Engineer: The target is a DUF7768 domain-containing protein from Lachnospiraceae.

Target sequence: MLSGKKAYICSPLSAPEAREIHHNMYMARLYMGQMQLLYNCRAFAAHAYLPWMLDDSIPEERETALRIGLELMDLCSVLIICGRRVSSGMKGEIKEAFSRNMDVYWYDSEERPSELTAVQSWREEWDAL

Starting nanobody sequence: QVQLQESGGGLVQPGGSLRLSCAASGRSISTDNVSWFRQAPGKEREFVAVAGSSGDSAFYADSVQGRFTVSRDDAKNTVYLQMNSLKPEDTAVYYCAIRGPDSGINGYGYWGQGTQVTVSA

This is the structural model for those sequences.
């Protein structure tokens, strides 16, 4: 039951081209809306907007973005992995969620648009990311 | 606590339209997101659409995007599914549903009894 809970959206961001990054930011905004509509939870994605304000290629700004994400995650009890695959950029957030004993779910909107799958533990294939 | 009743199903030719209603009793559903599901014979129940409690917000399965529209009338405690450009693949029993306590992560606690939609020449 996710109704009334705060959820951290974990979805792709980094990509070789700016258009792909902007698409990923847009998808993060869509995921927030879908979780509210489907599950009545409050879903948050820092990466939906932060790349417009902070430059990831500047070390201090990257550190600031990561800190904002961790502080947002501290307010959440749930992390939702969104998309078809886990990227190397998502790996750190998922690991952090398990270390914080958050409930972790997977949302593959293309395959099962109304279903979340519980992720009970870290998966070995993520070690190579 | 809440009872849901679908209506408006029927037999329609391909390309036709139907409007389904999901009327609620027992309490107001003005703050609930209301989902529509359908189930064809021999198939699993599938998500169709969800009407958000705030005005125009909605989400649709890819198979119905652009053809189906949800709306709500909170004064009548009712949610609607407008189905246009109907295809034989849309033939199913249609259900409305609301999340409830203790129904599991993907479960819905409150379901209507369903209304049959049949699309055939």
């Amino acid at each position: 039951m996710l109704s009334g809970k705060k959820a951290y959206i974990c979805s792709p961001l980094s990509a070789p081209e700016a258009r792909e990054i902007h698409h990923n930011m847009y998808m993060a905004r869509l995921y927030m809306g879908q979780m509210q509509l489907l599950y009545n939870c409050r879903a948050f994605a820092a990466h939906a907007y932060l790349p417009w304000m902070l430059d990831d290629s500047i070390p201090e700004e990257r550190e600031t973005a990561l800190r904002i994400g961790l502080e947002l995650m501290d307010l959440c009890s749930v992390l939702i992995i969104c998309g078809r695959r886990v990227s190397s950029g998502m790996k750190g957030e998922i690991k952090e969620a398990f270390s914080r004993n958050m409930d972790v779910y997977w949302y593959d909107s293309e395959e099962r648009p109304s279903e979340l799958t519980a992720v009970q533990s870290w998966r070995e294939e993520w070690d190579a990311l | 606590q809440v009872q849901l009743q679908e209506s408006g199903g029927g037999l329609v030719q391909p390309g036709g339209s139907l409007r389904l209603s999901c009327a609620a009793s027992g309490r107001s559903i003005s703050t609930d997101n209301v989902s529509w599901f359908r189930q064809a014979p021999g198939k699993e129940r599938e998500f169709v659409a969800v009407a958000g409690s705030s005005g125009d917000s909605a989400f649709y399965a890819d198979s119905v995007q652009g053809r189906f529209t949800v709306s709500r009338d909170d004064a009548k405690n009712t949610v609607y599914l407008q189905m246009n450009s109907l295809k034989p693949e849309d033939t199913a029993v249609y259900y409305c549903a609301i999340r409830g306590p203790d129904s599991g992560i993907n479960g819905y606690g409150y379901w209507g009894q369903g209304t049959q939609v049949t699309v055939s020449a």

Analyst: Every structure and effect on binding here is a computed estimate, not a measurement.

Engineer: With each chain numbered sequentially, do the nanobody mutations F59Y/R99K make it less effective at binding the target?

Analyst: No, it is predicted to be about equally effective. In CDR2, tyrosine keeps the phenylalanine's contacts with target Q34, L38 and P113, and adds hydrogen bonds to target Y107 and the P113 backbone. In CDR3, R99 hydrogen-bonds to the target's L38 backbone and lies against Y39, whereas lysine only grazes both. A gain may be offsetting a loss. The starting sequence remains the working design.

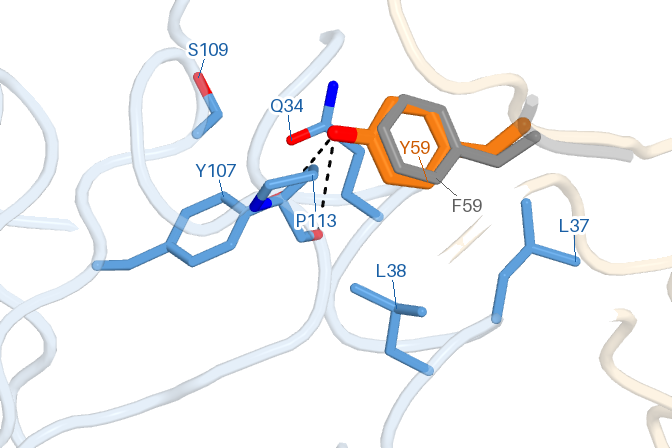
F59Y is shown near target Q34, L38, Y107 and P113, with the old side chain gray, the new one orange and target residues blue. The close-ups each come from a single predicted structure, whose polar contacts are dashed; the discussion ignores those that don't recur across predictions.

Engineer: Is the I105P mutant a stronger binder than the working design?

Analyst: No, it is predicted to be far weaker. I105 in CDR3 rests against target M1, L2 and Y105, and with proline no reliable binding arrangement emerges. Proline is shorter and restricts the backbone, which may not suit the loop in this sequence.

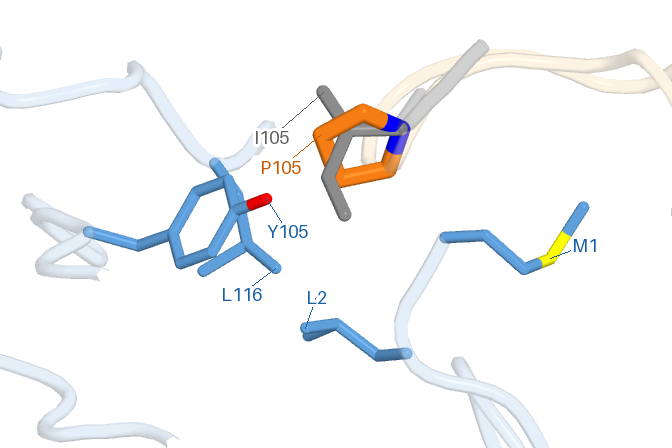
I105P is shown with target M1, L2, Y105 and L116.

Engineer: Would you expect S57A/R99Y to destabilise the complex?

Analyst: Yes, it is likely to be greatly destabilised, and the binder's placement becomes uncertain. S57 in CDR2 only brushes target L37, while R99 bonds to the target's L38 backbone. A rigid tyrosine may be unable to reproduce arginine's reach and hydrogen bonding, but the two mutations' effects cannot be separated.

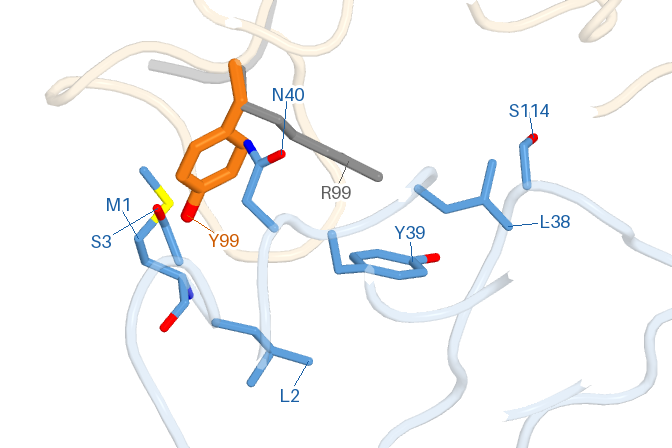
R99Y is overlaid on the earlier design's pose, near target L38, Y39 and S114.

Engineer: Should N33P/G52Q be considered a downgrade from the working design?

Analyst: Yes, a large predicted downgrade, with no dependable model of the complex. N33 in CDR1 sits against target L37 and hydrogen-bonds to the backbone of Q36 and L37, and proline cannot donate such bonds. G52 in CDR2 just reaches the same leucine, so glutamine might crowd it. Either mutation could be responsible.

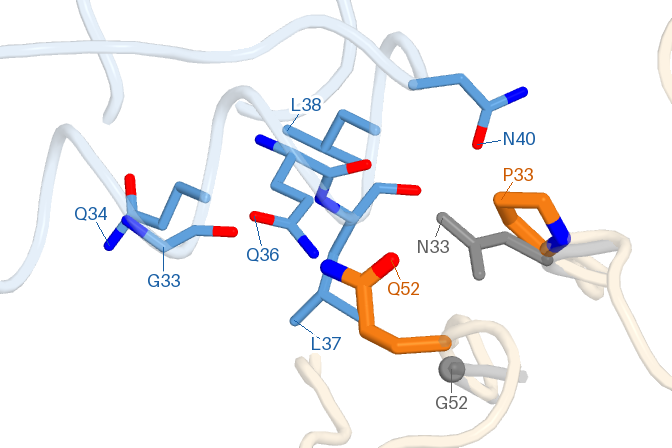
N33P/G52Q is overlaid on the earlier pose, near target Q34, Q36, L37 and N40.

Engineer: Does N33Q make the binder less effective?

Analyst: Yes, far less effective in the prediction, which no longer settles on a binding mode. Glutamine keeps the amide but carries it one carbon farther out. That suggests the bonds to the target's Q36 and L37 backbone depend on asparagine's length as well as its chemistry.

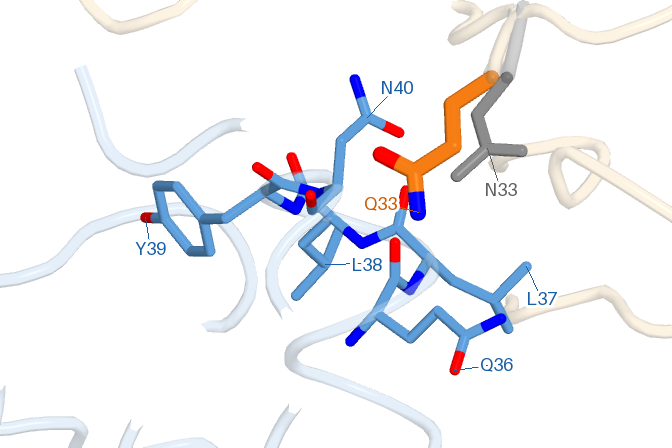
N33Q is placed on the earlier pose beside target Q36, L37 and N40.

Engineer: Does G100L give a stronger binder than the working design?

Analyst: No, the expected binding is much weaker. G100 in CDR3 makes only glancing contact with target M1, and the leucine mutant cannot be placed with confidence. So light a contact explains little, but the loop may need glycine's small size or backbone freedom.

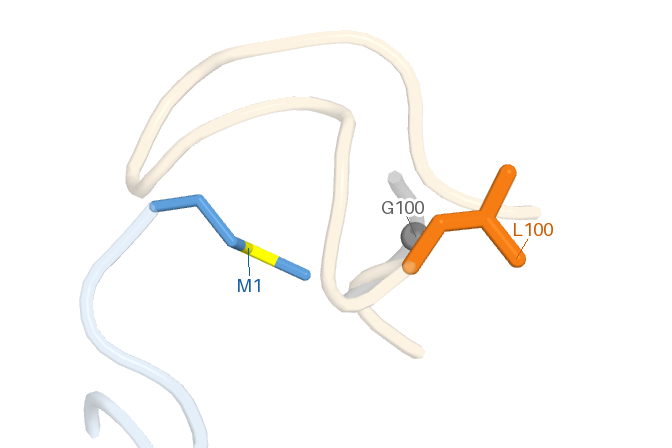
G100L is placed on the earlier pose beside target M1.

Engineer: Would S57A/F59N be expected to make the complex less stable?

Analyst: Yes, it is predicted to be much less stable, with no clear bound geometry. The F59 ring covers target Q34, L38 and P113, a largely nonpolar patch that a small, polar asparagine would probably cover poorly. S57A also removes a hydroxyl near target L37 and may contribute.

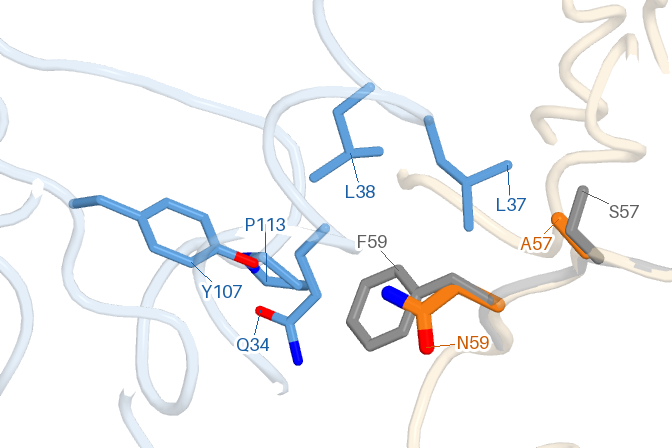
S57A/F59N is overlaid on the earlier pose, with target Q34, L37, L38 and P113.

Engineer: Does R99M count as a downgrade?

Analyst: Yes, a severe one by prediction, and its contacts cannot be trusted. Methionine is long and flexible, but uncharged and unable to donate a hydrogen bond to the target's L38 backbone. Since lysine is tolerated alongside F59Y, a positively charged donor seems to matter more than length alone.

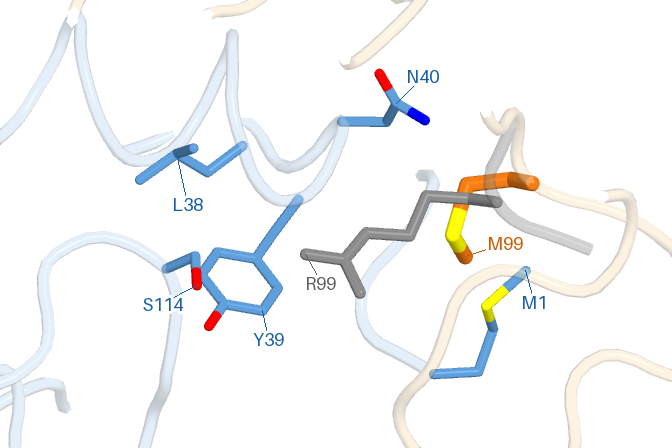
R99M is superimposed on the earlier pose, near target L38, Y39 and S114.

Engineer: Does S54D/I105P leave the nanobody less effective at binding?

Analyst: Yes, modelled binding is far poorer, with no convincing arrangement on the target. S54 in CDR2 has no consistent target contact to lose, whereas I105 meets target M1, L2 and Y105. The result resembles I105P alone, so this aspartate evidently does not compensate.

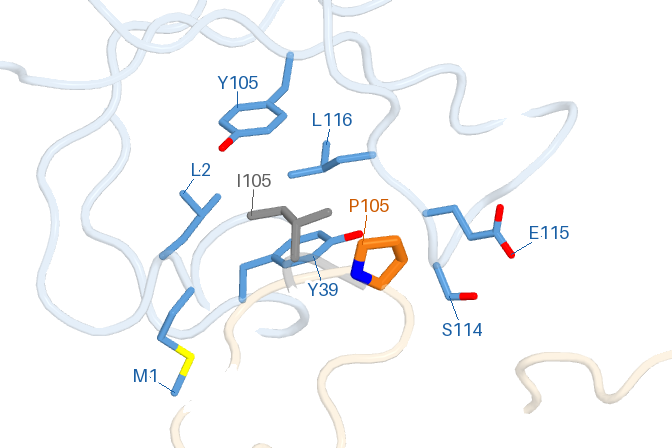
I105P is superimposed on the earlier pose, with target M1, L2, Y105 and L116.

Engineer: Is the G104D mutant a stronger binder than the working design?

Analyst: Yes, it is predicted to be stronger, and it becomes the working design. G104 in CDR3 skims target M1, while aspartate has no persistent target contact. Binder F59 also loses its contact with target P113, so the contacts do not explain the gain. Replacing glycine might reduce the loop's flexibility in a useful way.

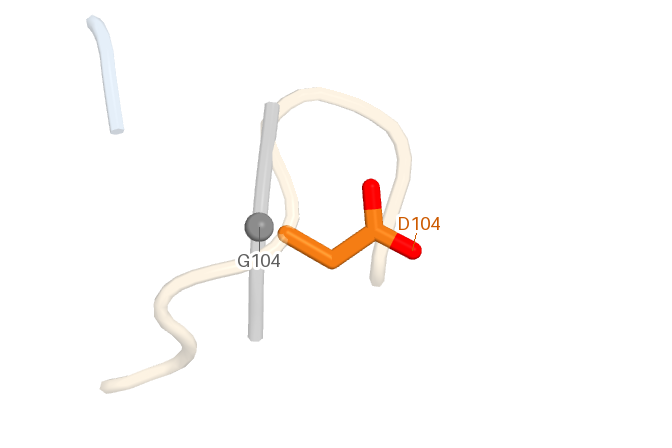
G104D is shown with no target residue close enough to draw.

Engineer: Would you expect A58E to destabilise this complex?

Analyst: Yes, the predicted destabilisation is large. Alanine and glutamate at this CDR2 position both only brush target L37, but neighbouring binder F59 regains target P113 and loses L38. A larger, charged residue may disturb how the ring sits on that hydrophobic surface.

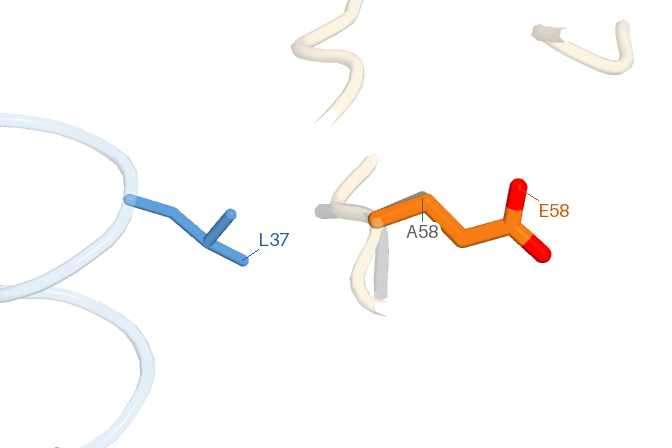
A58E is shown beside target L37.

Engineer: Should we regard N106R as a step down from the working design?

Analyst: Yes, a big step down in the prediction, which leaves the binder's position unresolved. N106 in CDR3 hydrogen-bonds to target Y39 and the L116 backbone, and lies against E115. Arginine could in principle pair with that glutamate, but it is probably too long for the site asparagine occupies.

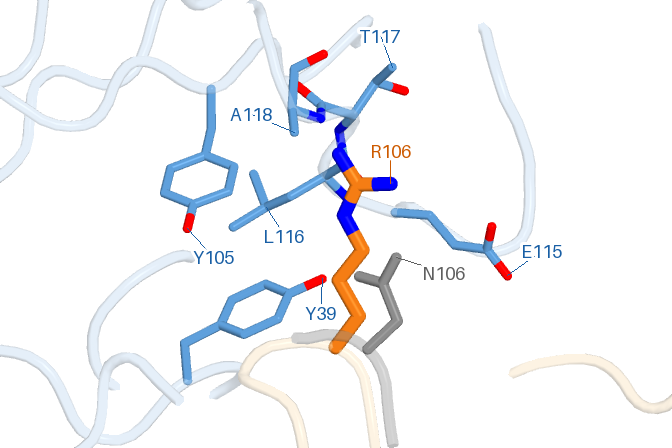
N106R is overlaid on the earlier pose, near target Y39, E115 and L116.

Engineer: Does F59Y/R99E render the binder less effective?

Analyst: Yes, computed binding is far weaker, and no trustworthy complex emerges. In the working design, F59 meets target Q34 and L38, and R99 bonds to the L38 backbone. F59Y is tolerated with R99K in the starting sequence, so suspicion falls on glutamate, which reverses the charge and cannot donate to a backbone carbonyl.

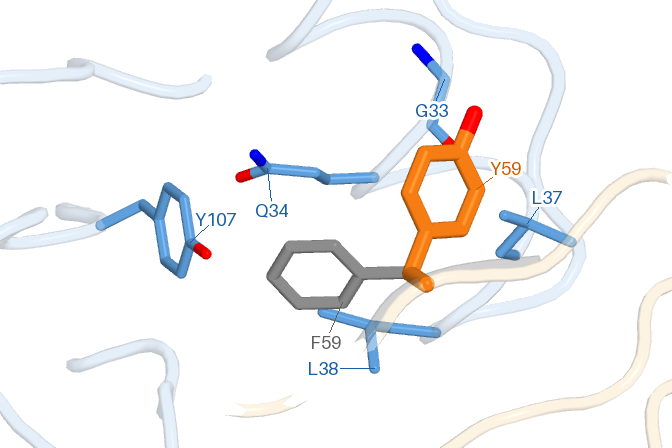
F59Y is placed on the earlier pose, with target Q34, L38 and Y107.

Engineer: Does G52S/I105P bind more strongly than the working design?

Analyst: No, it is expected to bind far more weakly, and its orientation is uncertain. Serine adds bulk near target L37, while proline replaces the isoleucine lying against target M1, L2 and Y105. Having D104 in the binder is not enough to make this pair acceptable, though either mutation might cause the loss.

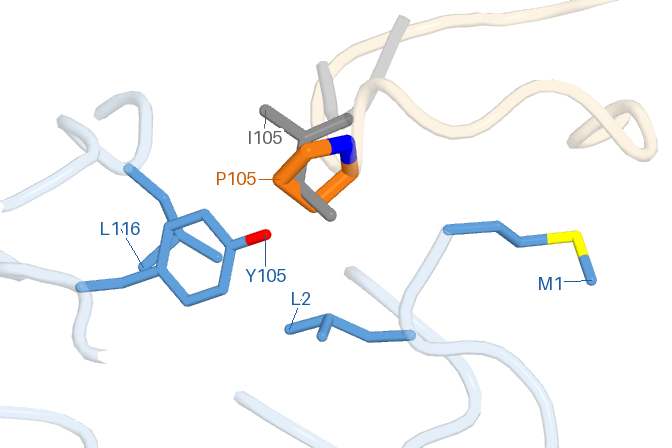
I105P in the G52S/I105P mutant is shown with target M1, L2, Y105 and L116.

Engineer: Would you expect S103D/I105P to destabilise the complex?

Analyst: No, the complex is predicted to be stabilised, and both mutations join G104D in the working design. Where S103 in CDR3 only grazes target M1, D103 forms a backbone-to-backbone hydrogen bond with it. P105 gives up isoleucine's contact with target M1 but keeps L2 and Y105.

Elsewhere, binder framework residue F37 now meets target S114, framework E44 forms a salt bridge with target R112, and binder V50 reaches target L38. Binder N106 loses its hydrogen bond to target Y39. Because the new bond to M1 uses the main chain, the aspartates and proline may together favor a loop shape that fits better. Neither new mutation is tested alone in this background, so the credit belongs to the pair.

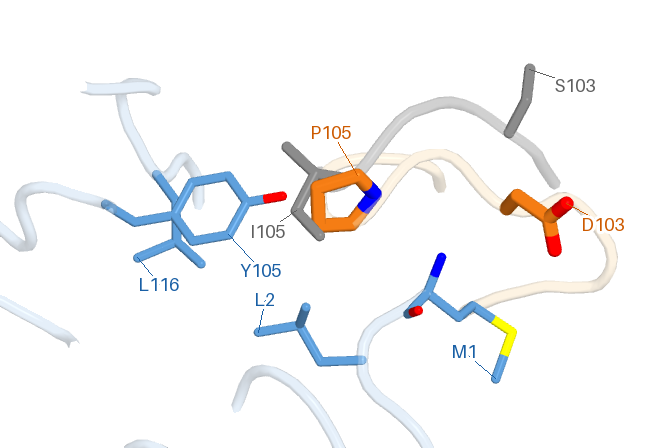
S103D/I105P is shown with target M1, L2, Y105 and L116.

Engineer: Is D104L a downgrade from this working design?

Analyst: Yes, a large predicted downgrade. D104 now shares a main-chain hydrogen bond with target M1, whereas leucine hardly touches it. Binder D102 also loses its backbone bond to M1, and binder R99 loses one to the target's S114 backbone. A close approach of like charges, binder D62 and target E110, disappears too, apparently without compensating. Leucine has the same backbone groups as aspartate, so the side chain probably helps set the loop's shape.

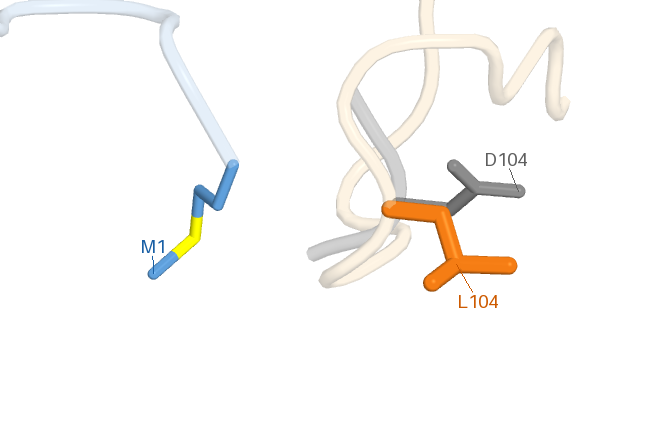
D104L is shown beside target M1.

Engineer: Does G52R make the nanobody less effective at binding?

Analyst: Yes, it is predicted to be far less effective, with no well-defined bound position. Glycine lies just within reach of target L37, and there may be no room for a long, charged side chain. The mutants carrying glutamine or serine here fit that reading, although each has another mutation too.

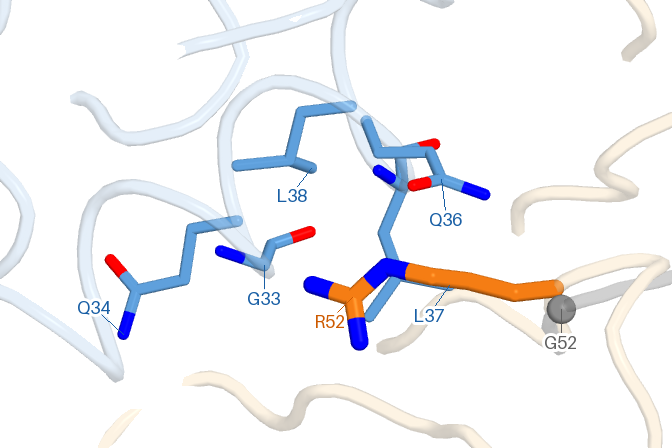
G52R is overlaid on the earlier pose, near target Q34, Q36 and L37.

Engineer: Which design comes out best overall?

Analyst: The one carrying S103D/G104D/I105P. It is predicted to bind far better than the starting nanobody, and its interface is modelled with confidence.

Final sequence: QVQLQESGGGLVQPGGSLRLSCAASGRSISTDNVSWFRQAPGKEREFVAVAGSSGDSAFYADSVQGRFTVSRDDAKNTVYLQMNSLKPEDTAVYYCAIRGPDDDPNGYGYWGQGTQVTVSA

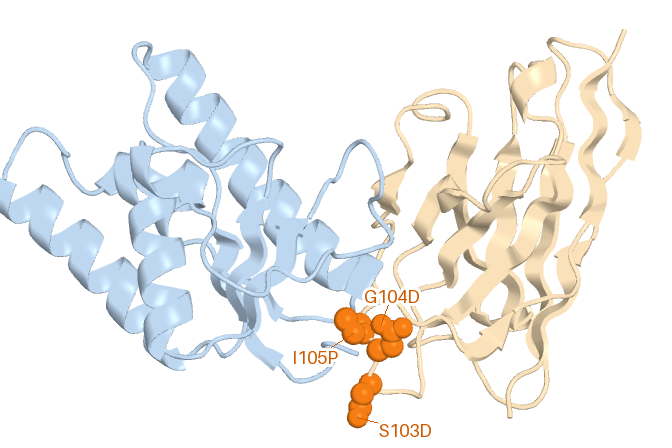
The whole final complex is shown with the target pale blue, the binder pale orange and the S103D/G104D/I105P side chains as orange spheres.

Engineer: What does this target want from a binder?

Analyst: The predictions favor hydrophobic cover for the target's helical L37 and L38 and nearby P113, supplied by binder F47, V50 and an aromatic residue at 59. Around that patch, they favor well-placed donors to the target backbone: a short asparagine at binder position 33 for Q36 and L37, and a long, positive arginine at 99 for L38 and S114.

In CDR3, they favor D103, D104 and P105 together. The binder backbone from 102 to 104 then bonds to target M1, the proline rests on target L2 and Y105, and the compact N106 meets target E115 and L116.

They argue against added bulk at binder G52 or G100, glutamate at 58, leucine at 104, arginine at 106, a longer amide at 33, and loss of the positive donor at 99. Proline at 105 depends on its neighbours: among these mutants, it is favored only with aspartates at both 103 and 104.